The starting design was a 90-residue helical minibinder modelled against the regulatory protein RecX from Chlorobium phaeobacteroides. It laid its first helix across a patch of target helices and loops, with a little help from its second helix.

Target sequence: MADTDDKKAFDLAIRLLGEREHSRKEIITKLERRKFSEAAIDKTLERLDQLGLIDDRSFAEHFVGSRSRKKPSGKYKLRYELFQKGISETIIDEILSDYDSSAHCLDAAMKKFPFLKGDDHYKRKKLYAFLANRGFDSHSIRETLDQIFRS

Starting binder: MSESERRWKRKRLQRLLARVMYEVGVEPDGYRTIAEAIDDEELLARKLRELLEKVRDNPEGRKALAAFADFLGTVNPEMGREFAEALRRA

In silico complex, binder last:
């Protein structure tokens, strides 16, 4: 009975990881929802670690890279989302230490700017709000707006 | 391609290969060579040929192997194309 439960937990984890990369916390949460015992979950995680099939740093690097390509976001939003995925503060700090907030902020702004209407004063206000909602810091936003509006 | 992107793609190949092995019923000990196979083109080709035989009458296994081959094509186009075609013929 325990061997079968252990096998089922591992089989589910493998299926999940085949669909997409998961953080360690995501695997634990999904196995808990399926009512697997702590022992089965622990054995599964140990085996996944041995096989290199979970790697929170790899998960976090991909998450930030994918977000930067599709929907550039600021450090505030990225940090919050990585934290919710169970990524340690140490890993988050390391990955975001090299994150070029100004470059991504400008990228987000340049994608949004063509769709803004009104005079420059109104456009600047709307773009500020947009970038703040994306989680960019006020310094990156102001630097970006100064470049776009040359003020 | 950046070093970080290469590492991420290697990890994804590992996950996809593990899914194929799951669908064909390979025991957990058989997963031990996943990382070695991904980094060794000749070993990978041998492993994939073995898996082609094992998925012959297994629709979920064939689906998983097709997904692996398609993604492999983003890293090794010749090998990815070769195995995707071999899978369609089987």
């Amino acid at each position: 009975m325990a061997d079968t439960d252990d096998k089922k937990a591992f089989d589910l984890a493998i299926r999940l990881l085949g669909e997409r990369e998961h953080s360690r916390k995501e695997i634990i949460t999904k196995l808990e929802r399926r009512k697997f015992s702590e022992a089965a979950i622990d054995k599964t995680l140990e085996r996944l670690d041995q096989l290199g099939l979970i790697d929170d740093r790899s998960f976090a690097e991909h998450f930030v890279g994918s977000r930067s390509r599709k929907k550039p976001s600021g450090k505030y939003k990225l940090r919050y989302e990585l934290f919710q995925k169970g990524i340690s503060e140490t890993i988050i700090d390391e990955i975001l230490s090299d994150y070029d907030s100004s470059a991504h902020c400008l990228d987000a702004a340049m994608k949004k700017f063509p769709f803004l209407k009104g005079d420059d004063h109104y456009k600047r206000k709307k773009l500020y709000a947009f970038l703040a909602n994306r989680g960019f810091d006020s310094h990156s936003i102001r630097e970006t707006l100064d470049q776009i509006f040359r003020s | 391609m950046s070093e970080s992107e290469r590492r991420w793609k290697r990890k994804r190949l590992q996950r996809l290969l593990a899914r194929v092995m799951y669908e064909v019923g390979v025991e957990p000990d058989g997963y031990r060579t996943i990382a070695e196979a991904i980094d060794d083109e000749e070993l990978l080709a041998r492993k994939l040929r073995e898996l082609l035989e094992k998925v012959r009458d297994n629709p979920e296994g064939r689906k998983a192997l097709a997904a692996f081959a398609d993604f492999l094509g983003t890293v090794n186009p010749e090998m990815g194309r070769e195995f995707a075609e071999a899978l369609r013929r089987a």

Every structure and change in binding described here was computed from modelled interfaces rather than measured.

The early part of the binder's first helix made mostly polar contacts. R7 and K11 formed salt bridges with target E61 and D55, while W8 and R15 both met target E21. Farther along, binder A18 rested on target L53, R19 on target R15, and Y22 on target D11 and I14. From the second helix, Y31 covered target F10 and L51.

The first mutant, Y22E, put an acid in place of the tyrosine lying against target D11 and I14. Predicted affinity decreased, and the starting design stayed. The mutant could not be placed reliably, but a negative charge would plausibly be repelled by D11 and offer little to the nonpolar I14.

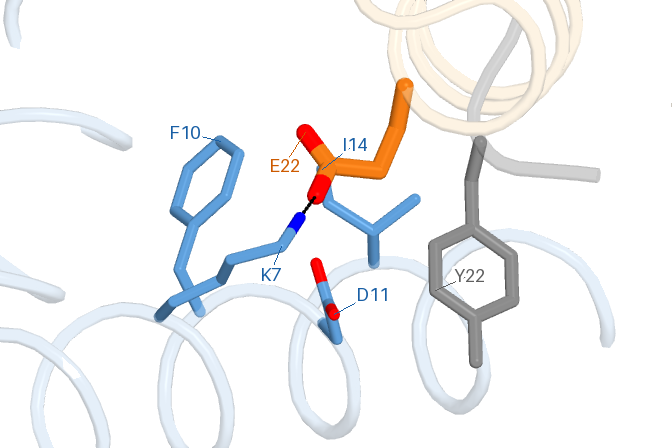
Y22E near target K7, F10, D11 and I14, with the old side chain in gray, the new one in orange and target residues in blue. Dashes in these pictures mark polar contacts in a single prediction; a bond that most other predictions lack is treated as absent in the text.

K11S+R15Y+D29Y changed two interface residues and one, D29, with no lasting contact. Binder K11 had engaged target D55 and the G52 backbone, while binder R15 had met target L17 and E21. This combination also lowered predicted affinity and was dropped. Its binding geometry was uncertain. Removing two positive charges beside acidic target residues may have hurt, though no single mutation can be blamed.

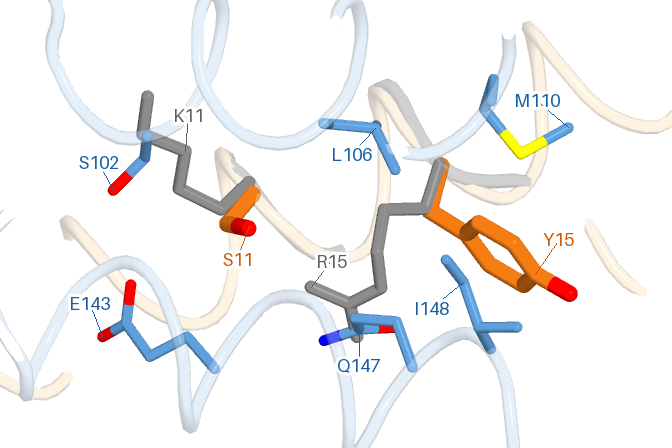
R15Y and K11S, with the old binder laid onto the new pose, near target S102, L106, M110, E143, Q147 and I148.

S4R+Y22V replaced a serine that grazed target E61 and the tyrosine over target D11 and I14. Predicted affinity increased greatly, making this the best design so far. R4 found no stable partner, whereas V22 kept both of the tyrosine's, and binder E23 gained a salt bridge to target R15. A compact nonpolar side chain may have let the helix settle better, although this mutant alone could not separate the two mutations.

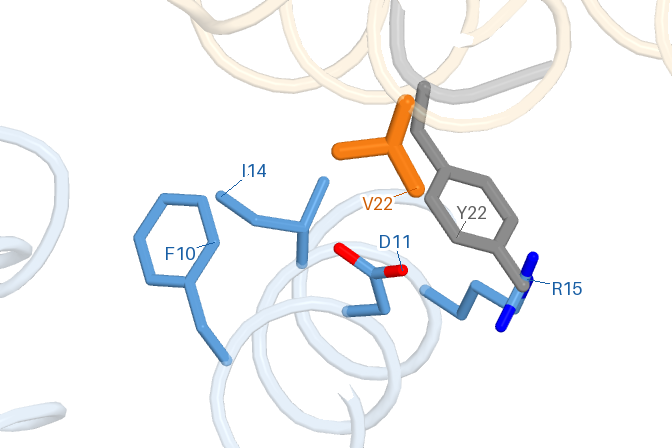
Y22V beside target F10, D11, I14 and R15.

R32A trimmed a second-helix arginine that had no consistent contact with RecX. Predicted affinity was essentially unchanged, and the mutation was not kept. Alanine made no steady contact either, suggesting that this position mattered little to the interface.

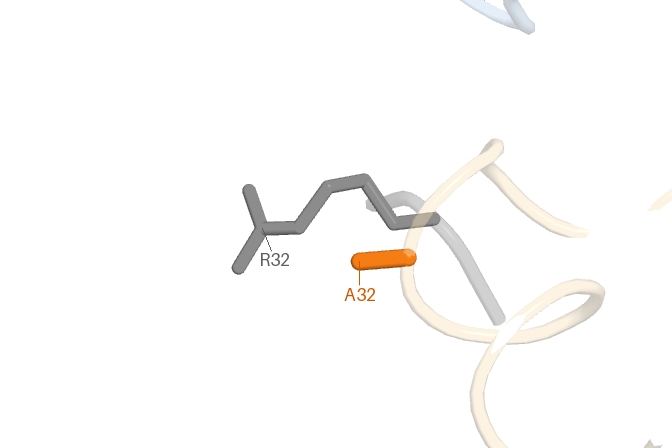
R32A, with no target residue close enough to be drawn.

P28E exchanged a second-helix proline, then resting on target F10 and L51, for glutamate. A slight increase in predicted affinity followed, and the mutation was carried forward. E28 formed a salt bridge with target R47, so the gain probably came from matching a charge beside the hydrophobic patch.

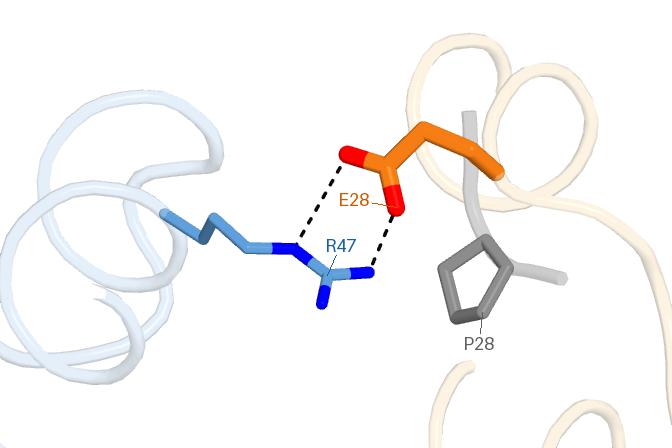
P28E and target R47, with the old binder laid onto the new pose.

R4S restored the original serine where arginine was only brushing target E61. Predicted affinity held about level, and R4 stayed. Serine brushed the same residue. Since undoing this mutation cost so little, Y22V was the likely source of the earlier large gain.

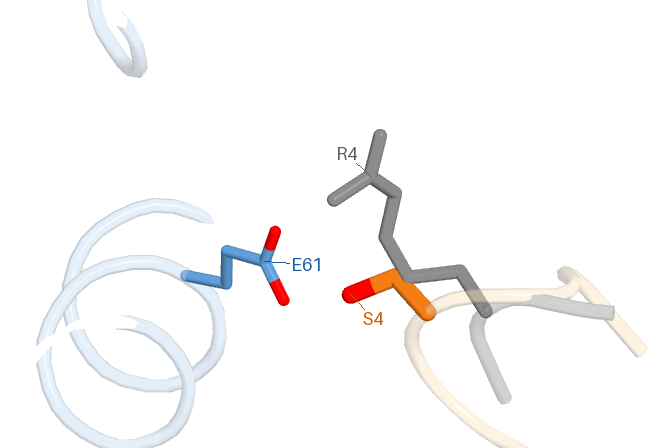
R4S beside target E61.

In R12M+L16M+Y31L, the outgoing R12 had no regular partner, L16 just reached target G18, and Y31 lay on target F10 and L51. Together they increased predicted affinity slightly and became the best design so far. M12 settled against target G18 and R20, M16 also covered G18, and L31 kept the tyrosine's contacts. Glycine leaves its backbone exposed, a surface that flexible methionines may cover well, but the credit belongs to the set.

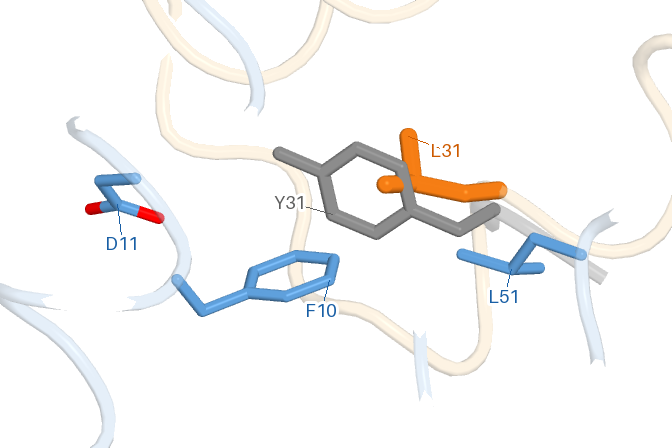
Y31L near target F10, D11 and L51.

R15Y+A18V altered the middle of the first helix. Binder R15 had touched target L17, formed a salt bridge with E21 and hydrogen-bonded to the L53 backbone, while binder A18 sat on target I14. Predicted affinity fell sharply, and both mutations were discarded. No dependable pose emerged. Tyrosine cannot reproduce arginine's charge pairing, and valine may have crowded its site. Both mutants containing R15Y fared badly, though neither tested it alone.

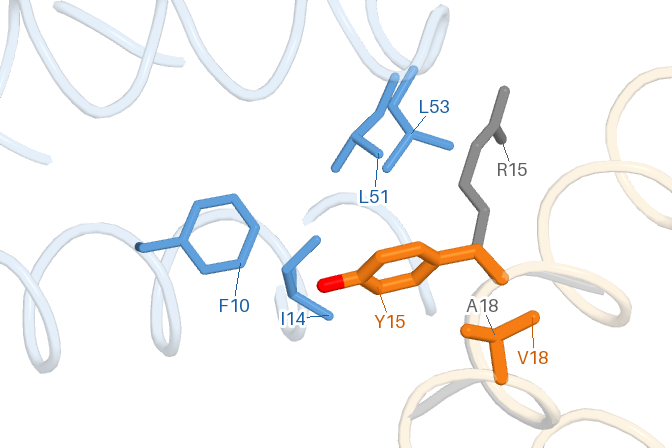
R15Y and A18V, with the old binder laid onto the new pose, near target F10, I14, L51 and L53.

W8R replaced the tryptophan that lay against target E21 and H62 and hydrogen-bonded to E21. The result was a decrease in predicted affinity, so W8 remained. The arginine looked well connected, with a salt bridge to target E21, a hydrogen bond to the S58 backbone and contact with H62. However, binder R15 lost its packing against E21. A ring may fit this site better than a flexible cation set among the binder's other positive charges.

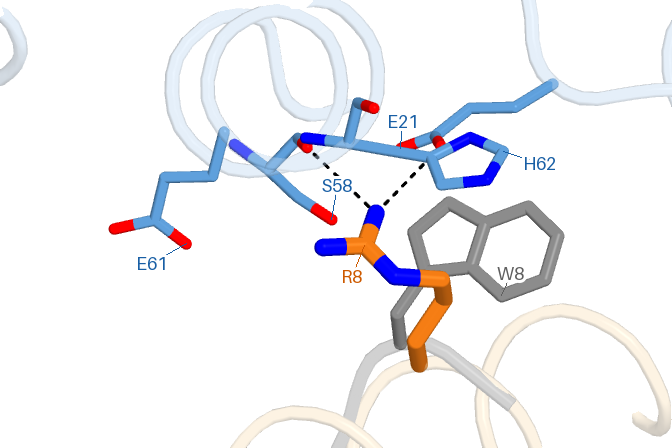
W8R among target E21, S58, E61 and H62.

A18F put a large ring where alanine had touched target I14. Predicted affinity decreased, and alanine was retained. F18 reached target F10, I14, L51 and L53, but binder R19 lost its salt bridge to target E19, and binder E28 lost packing against target F10 and R47. The added bulk probably made its own contacts at the expense of the surrounding fit.

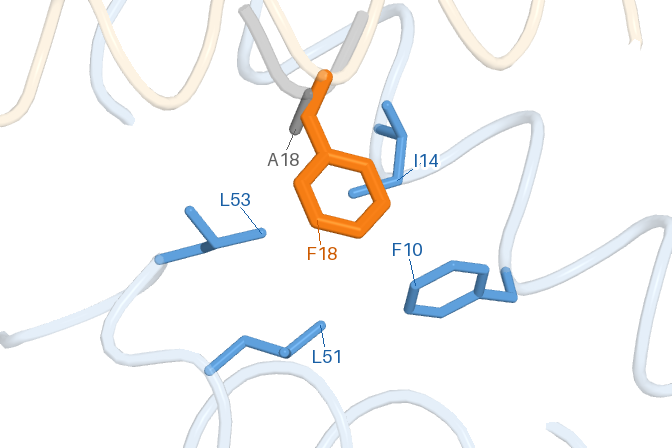
A18F among target F10, I14, L51 and L53.

W8H+R19Y changed the tryptophan on target E21 and H62, along with an arginine that engaged target R15, G18 and E19. Predicted affinity barely moved, and the pair was not adopted. H8 lay against both E21 and H62 and hydrogen-bonded to each, consistent with that site suiting a ring that can form hydrogen bonds. Y19 leaned on target I14 and R15, perhaps offsetting the salt bridges lost from binder R19 and E23.

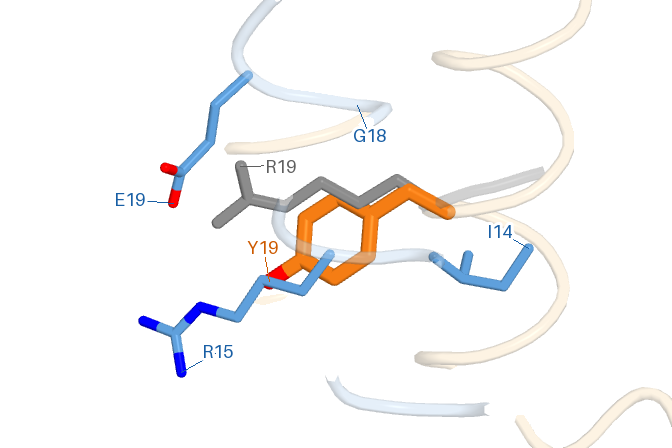
R19Y near target I14, R15, G18 and E19.

R4N+K11N removed two positive charges: R4 had rested on target E61, and K11 had paired with target D55 and touched S58. There was no appreciable change in predicted affinity, so the best design so far stood. N4 had no lasting contact and N11 only skimmed S58, which suggests that the D55 salt bridge was dispensable in this design.

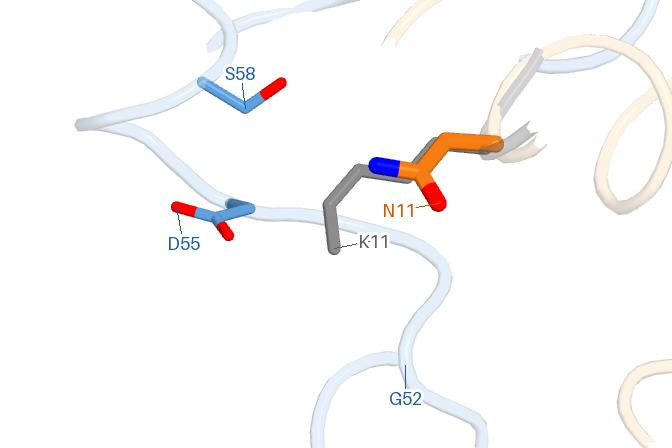
K11N near target G52, D55 and S58.

Q14M+R19Y replaced a glutamine at the fringe of target L51, G52 and L53, plus the arginine on target R15, G18 and E19. Predicted affinity again stayed about the same, and neither mutation was kept. M14 made contact with target L53 and Y19 with target I14 and R15, while binder E23 once more lost its salt bridge. New packing seemed roughly to balance lost charge pairs.

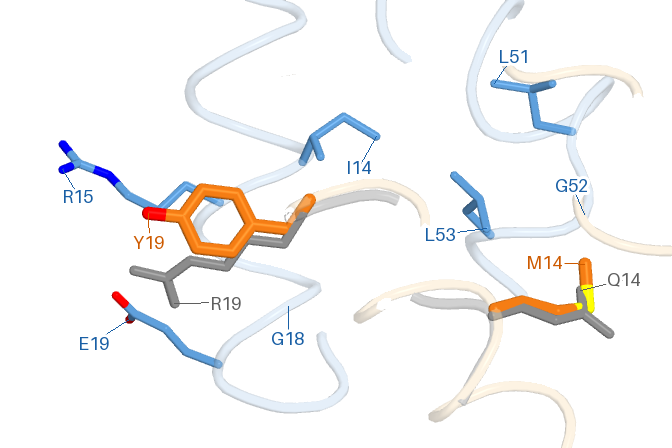
R19Y and Q14M near target I14, R15, G18, E19, L51, G52 and L53.

M12F swapped the methionine over target G18 and R20 for phenylalanine. It brought a large decrease in predicted affinity, and M12 stayed. The ring touched target G18, E19 and R20, but binder R15 lost both its packing and its salt bridge with target E21, and binder M16 came away from G18. A rigid ring here probably disturbed its neighbours in a way that a flexible chain did not.

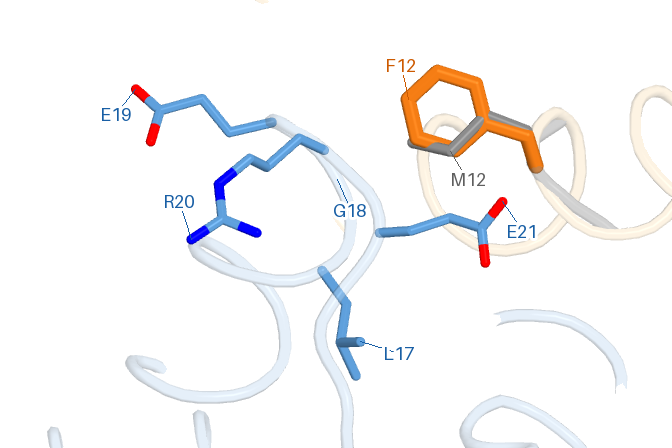
M12F beside target L17, G18, E19, R20 and E21.

V22Y+E27D+A86V returned tyrosine to the valine's site on target D11 and I14, shortened a loop glutamate that grazed target K7, and changed a fifth-helix alanine with no steady contact. Predicted affinity dropped steeply, and the set was rejected. The complex was too uncertain for its contacts to be read. The loss agreed with the earlier evidence for valine at position 22, although the other two mutations may have contributed.

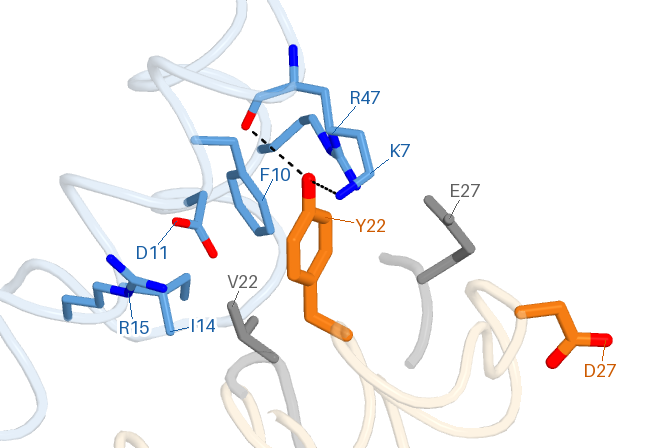
V22Y and E27D near target K7, F10, D11, I14, R15 and R47.

The best design overall was S4R+R12M+L16M+Y22V+P28E+Y31L, with a predicted affinity far above that of the start and a confidently modelled interface.

Its sequence: MSERERRWKRKMLQRMLARVMVEVGVEEDGLRTIAEAIDDEELLARKLRELLEKVRDNPEGRKALAAFADFLGTVNPEMGREFAEALRRA

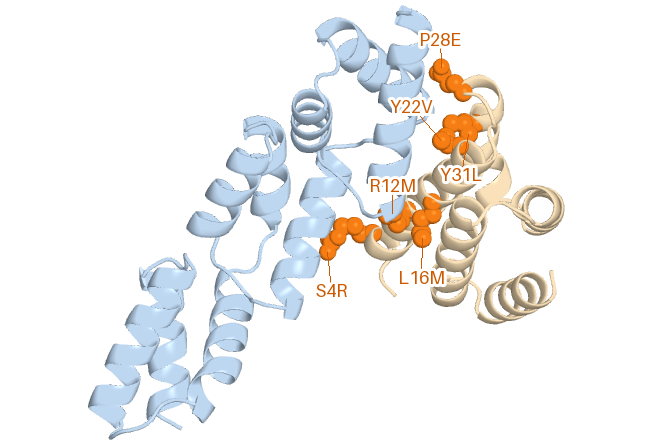
The whole final complex, with the target in pale blue, the binder in pale orange and side chains that differ from the start as orange spheres.

For this face of RecX, the predictions favor a helix whose side chains fit without crowding. The clearest preference is for compact nonpolar residues over target I14, namely valine at binder position 22 and alanine at 18. Around target E21, they favor a hydrogen-bonding ring at position 8 and probably arginine at 15. Smaller predicted gains come from glutamate at 28 facing target R47 and, as a group, from methionines at 12 and 16 over target G18 with leucine at 31 on target F10 and L51.

Binder positions 4 and 32 appear tolerant, as do 11, 14 and 19 in the combinations that left predicted affinity unchanged. The predictions argue against glutamate or tyrosine at 22, arginine at 8, and phenylalanine at 12 or 18, where a larger side chain touched more of the target while its neighbours lost their hold.